Substitutions in a minibinder against GLIPR1-like protein 1

The target was GLIPR1-like protein 1 from Laurasiatheria, possibly a single domain of it. Its site consisted of an exposed strand edge, neighboring helices and the loops around them.

Target sequence: MVYGNKLNFLWTLGFYLVASQTPTVPSIEDKKFIEDCVAAHNEMRRTVQPSAANMKYMSWDEGLAKTAKAWANKCKYQRKTCSEKPYQCHPTFKYVGENIWLGGSYQFKPEFAIGLWCNEKMIYNYSTLHCSKACGHYTQVVWADSYKVGCAMAICPQLQGAATAIFVCDYGPL

Starting sequence of the 79-residue minibinder: EKLKPEDFEKKGIKVIPHDDPNSFEFFFPKDGIFYQVDVTNGIYVTLNILKDGISFQKVFKAKSVEELEEKIEEFEKLI

All structures and binding outcomes described here were computed, not measured.

At the start, the binder's fourth strand paired with the target backbone at I100 and L102, while side chains from its other strands covered the target helix from L116 to I123. Each mutant was built from and compared with the parent sequence, meaning the best design up to that point.

G32Q was likely a wash for predicted binding. The loop glycine had only grazed target K133 and A134, and glutamine rested against K133. Elsewhere, binder G53 gained a backbone hydrogen bond to target R79, while binder Q36 left target L116. The substitution was not kept.

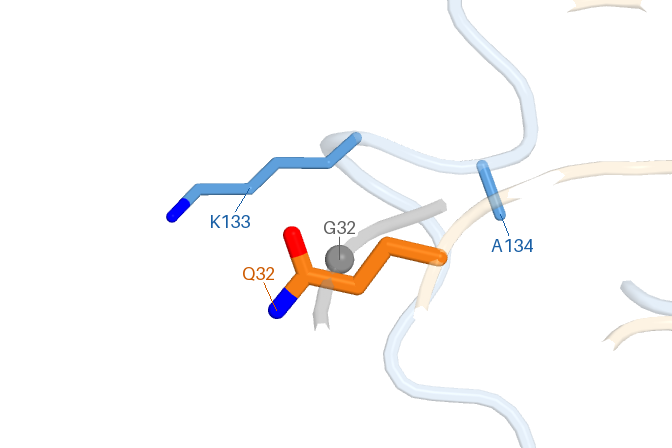
G32Q beside target K133 and A134, with the old residue in gray, the new one in orange and target residues in blue. The close-ups each come from a single predicted structure, whose polar contacts are dashed; the text counts only contacts that most of the models share.

According to the model, G53R likely enhanced binding. This loop glycine had hydrogen-bonded through its backbone to target I100 and H137. Arginine preserved those bonds and added others to target Q140 and the backbone of E98 and G136, which seemingly outweighed lying against the like-charged target R79. This mutant became the parent sequence.

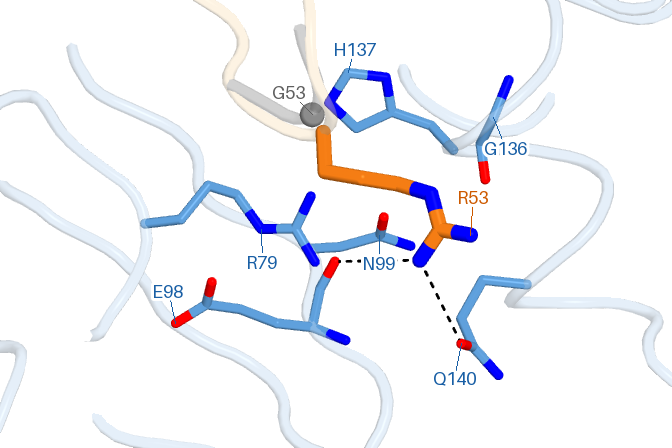
G53R among target R79, E98, N99, G136, H137 and Q140.

When introduced together, F27Q and S55A were predicted to impair binding. On the first strand, glutamine lost the phenylalanine's contact with target M122. On the fourth, alanine maintained the strand pairing but had no hydroxyl to bond with target W117 and the I100 backbone. Either loss could have been responsible, and both substitutions were dropped.

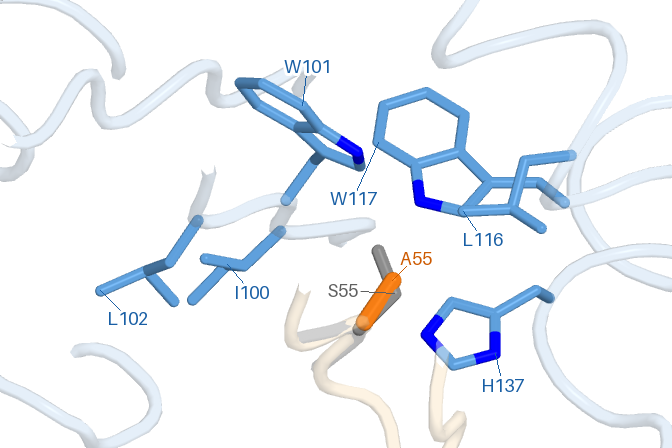
S55A with target I100, W101, L102, L116, W117 and H137.

K14Y was likely neutral in the model. The loop lysine had no stable partner on the target, and tyrosine reached target Y126. That peripheral contact apparently added little, so the parent sequence stayed as it was.

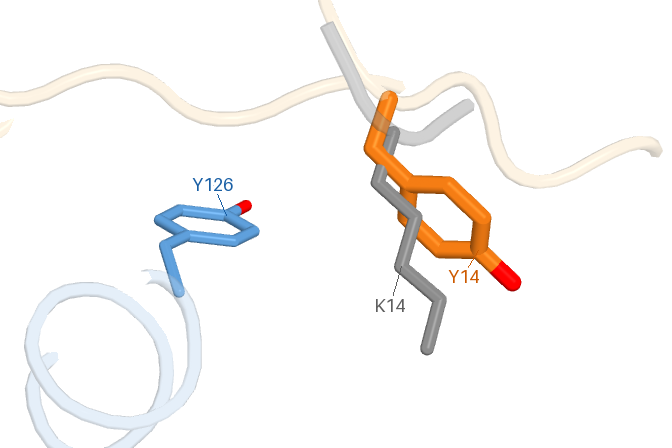
K14Y and target Y126.

The model indicated that H18E with P29V likely strengthened binding. Loop position 18 had no lasting target contact in either form, and valine on the first strand touched target I123 as proline had. Binder S55 gained a backbone hydrogen bond to target H137, but the contacts did not clearly explain the result. Both substitutions were carried forward.

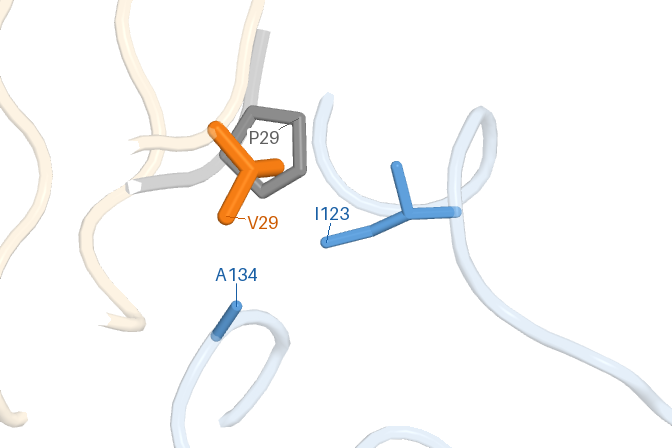
P29V near target I123 and A134.

Placed in this binder, K51Y improved predicted binding. The third-strand lysine had only brushed target H137, whereas tyrosine lay against target K133. Next door, binder D52 gained a salt bridge and a backbone hydrogen bond with K133, suggesting that the ring helped seat the adjoining loop. K51Y joined the parent sequence.

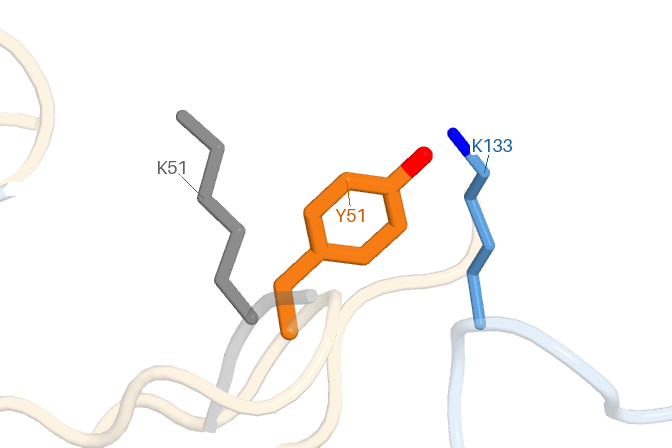
K51Y and target K133.

D52E with Q57N was predicted to be a large setback. Asparagine on the fourth strand retained the glutamine's contacts with target W101 and L102. Glutamate in the loop, however, lost the aspartate's salt bridges to target R79 and K133, and binder Y51 came away from K133. The contacts cast suspicion on position 52, and neither substitution was kept.

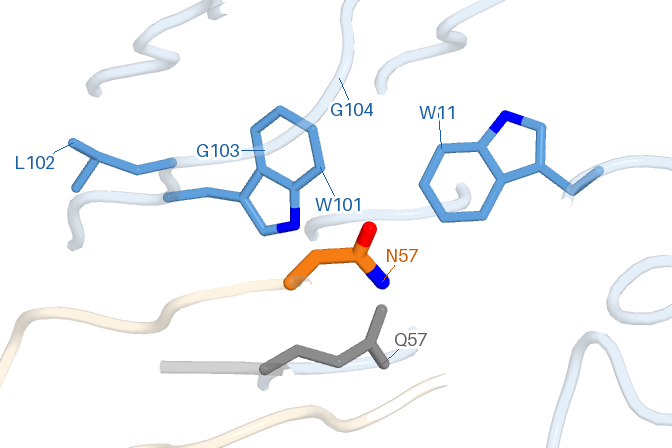
Q57N with target W11, W101, L102, G103 and G104.

Judging from the model, D52G likely diminished binding. Glycine still made the backbone hydrogen bond with target K133 but could not form the salt bridges to R79 and K133. The aspartate side chain thus appeared to matter in its own right, and it was retained.

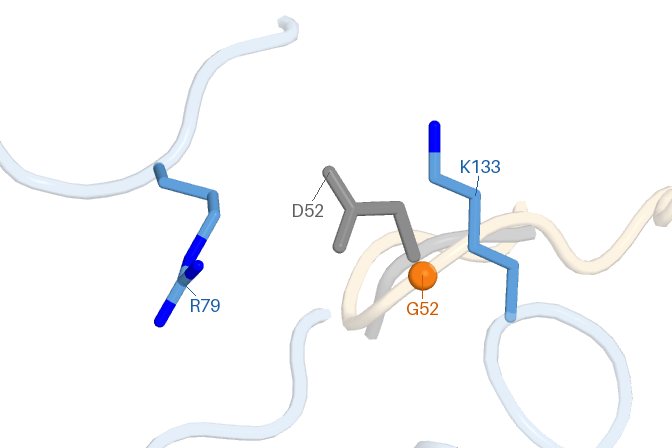
D52G beside target R79 and K133.

Introduced alone, D52E greatly impaired predicted binding. Glutamate held a salt bridge to target K133 but lost the one to R79 and the backbone bond with K133, and binder Y51 again let go of K133. Its extra methylene probably disturbed a closely fitted loop, showing how much a conservative exchange can cost. The mutant was discarded.

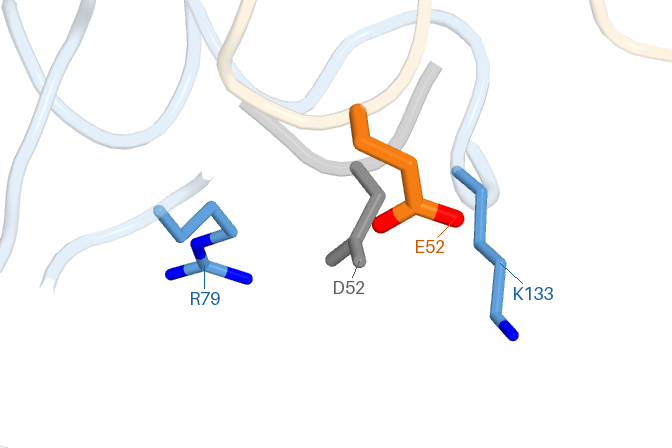
D52E beside target R79 and K133.

D52R with F56H was likely a setback for modelled binding. Arginine brought a positive charge toward the positive target R79 and K133 and scarcely met either. Histidine on the fourth strand stayed on target Y77 and exchanged Q160 for L102. The missing salt bridges were a plausible cause, although F56H was not tested alone, and the pair was dropped.

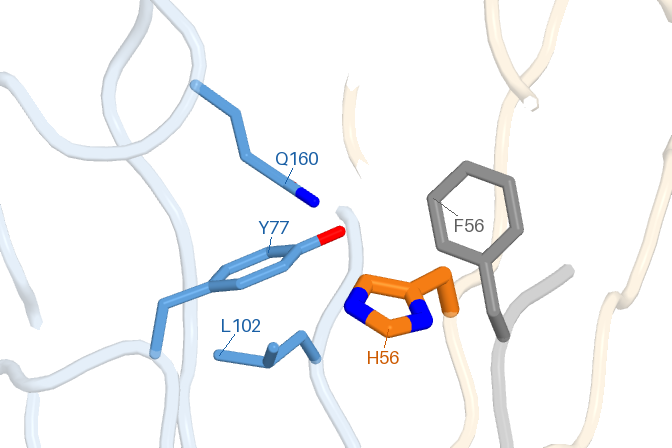
F56H with target Y77, L102 and Q160.

By the model's account, I79V likely had no effect on binding. The binder's terminal isoleucine had leaned on target Y77, which the shorter valine hardly reached. That contact seemed dispensable, and the parent sequence was unchanged.

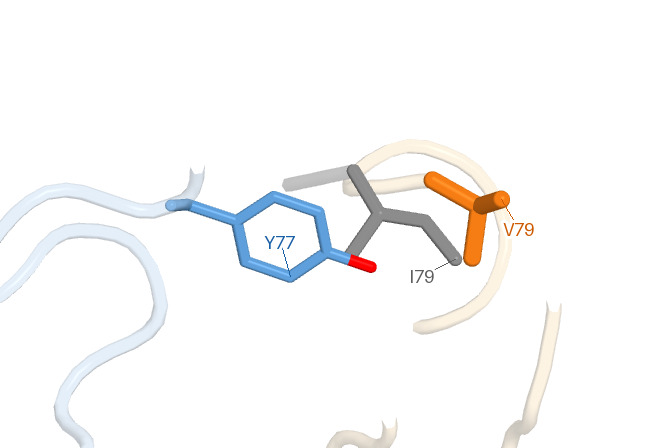
I79V and target Y77.

Once in the binder, S55W severely weakened predicted binding. Serine had hydrogen-bonded to target I100, W117 and H137. Tryptophan gave up those bonds, pressing instead against target W101, L116, W117 and E120. The binder shifted, and its V29 and F34 lost contacts with the target helix. The large ring probably could not fit the original arrangement, and serine stayed.

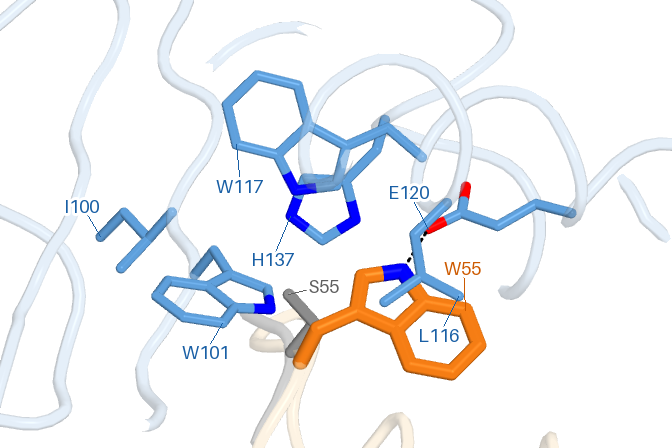
S55W among target I100, W101, L116, W117, E120 and H137.

Q36M with I43V was a predicted improvement. On the second strand, methionine replaced the glutamine's hydrogen bond to target N119 with packing against N119 and M122, and binder F27 gained contact with target I123. Position 43, on the third strand, made no consistent target contact before or after. Better nonpolar coverage of the helix was a reasonable explanation, though the substitutions were not separated. Both entered the parent sequence.

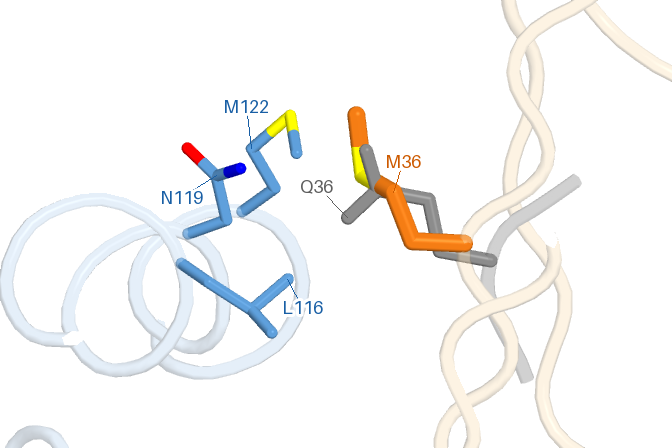
Q36M near target L116, N119 and M122.

The model suggested that V29A likely reduced binding. Alanine still touched target I123, so no lost partner explained the result, although the smaller side chain may have buried less nonpolar surface. Valine was kept.

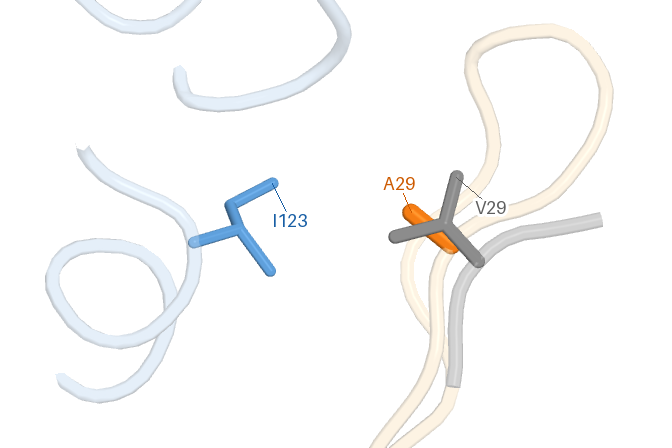
V29A and target I123.

When built into the binder, F34K impaired computed binding. The second-strand phenylalanine had covered target N119, E120 and I123. Lysine formed a salt bridge with E120, but the binder moved, separating its V29, M36 and L50 from target I123, M122 and L116, respectively. The new charge pair apparently did not repay the lost hydrophobic packing, and the mutant was set aside.

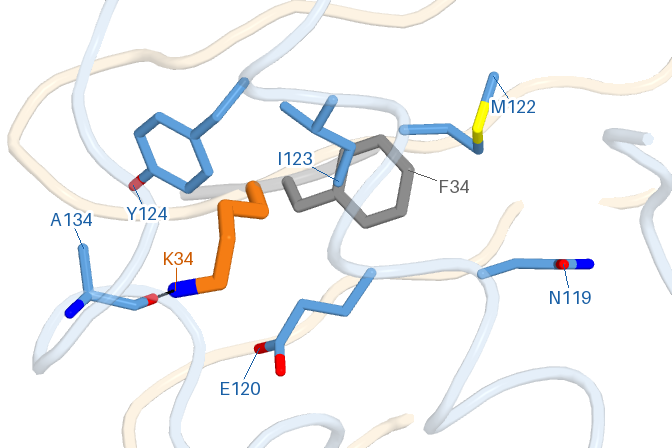
F34K among target N119, E120, M122, I123, Y124 and A134.

F56Y was expected to be a wash. Tyrosine lay against target Y77 as phenylalanine had, and touched target L102 in place of Q160. The added hydroxyl seemed tolerated without offering an advantage, so it was not adopted.

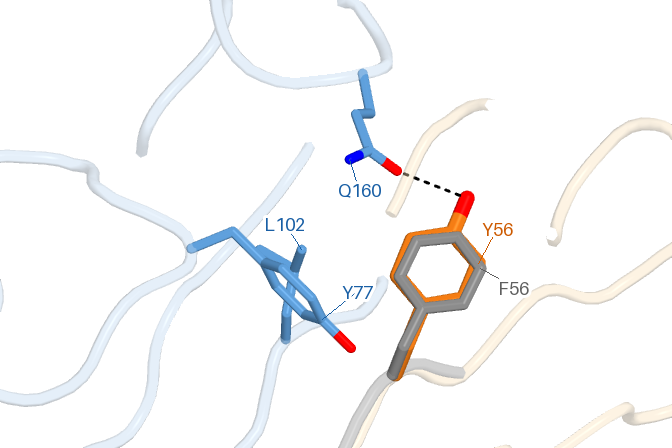
F56Y with target Y77, L102 and Q160.

The best design overall carried H18E, P29V, Q36M, I43V, K51Y and G53R. It was predicted to bind far better than the starting design, and its interface was modelled with confidence.

Final sequence: EKLKPEDFEKKGIKVIPEDDPNSFEFFFVKDGIFYMVDVTNGVYVTLNILYDRISFQKVFKAKSVEELEEKIEEFEKLI

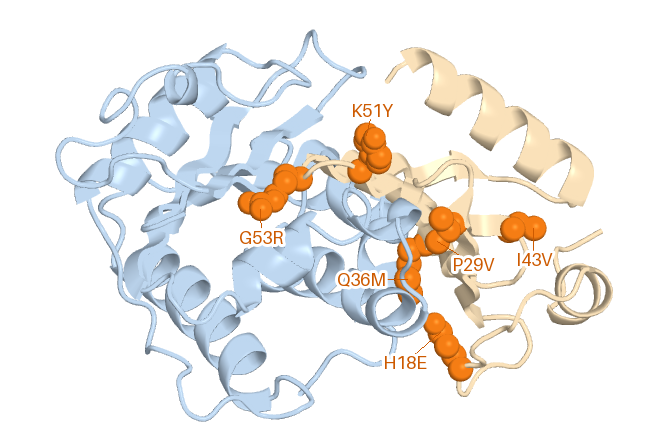
The whole final complex, with the target in pale blue, the binder in pale orange and side chains that differ from the start as orange spheres.

The predictions favored a binder strand paired with target I100 and L102, with a small, hydrogen-bonding serine at binder position 55 facing target W117. Either phenylalanine or tyrosine served at position 56, beside target Y77. Just before that strand, they favored tyrosine at 51 against target K133, a short acidic aspartate at 52 bridging target R79 and K133, and arginine at 53 reaching target G136 and Q140. Over the target helix bearing N119, M122 and I123, they favored a nonpolar face made of binder F27, V29, F34 and M36.

The predictions argued against lengthening or removing the acidic side chain at binder position 52, putting a bulky ring at 55, shrinking 29 to alanine or trading the ring at 34 for lysine. Peripheral contacts at binder positions 14, 32 and 79 made little predicted difference.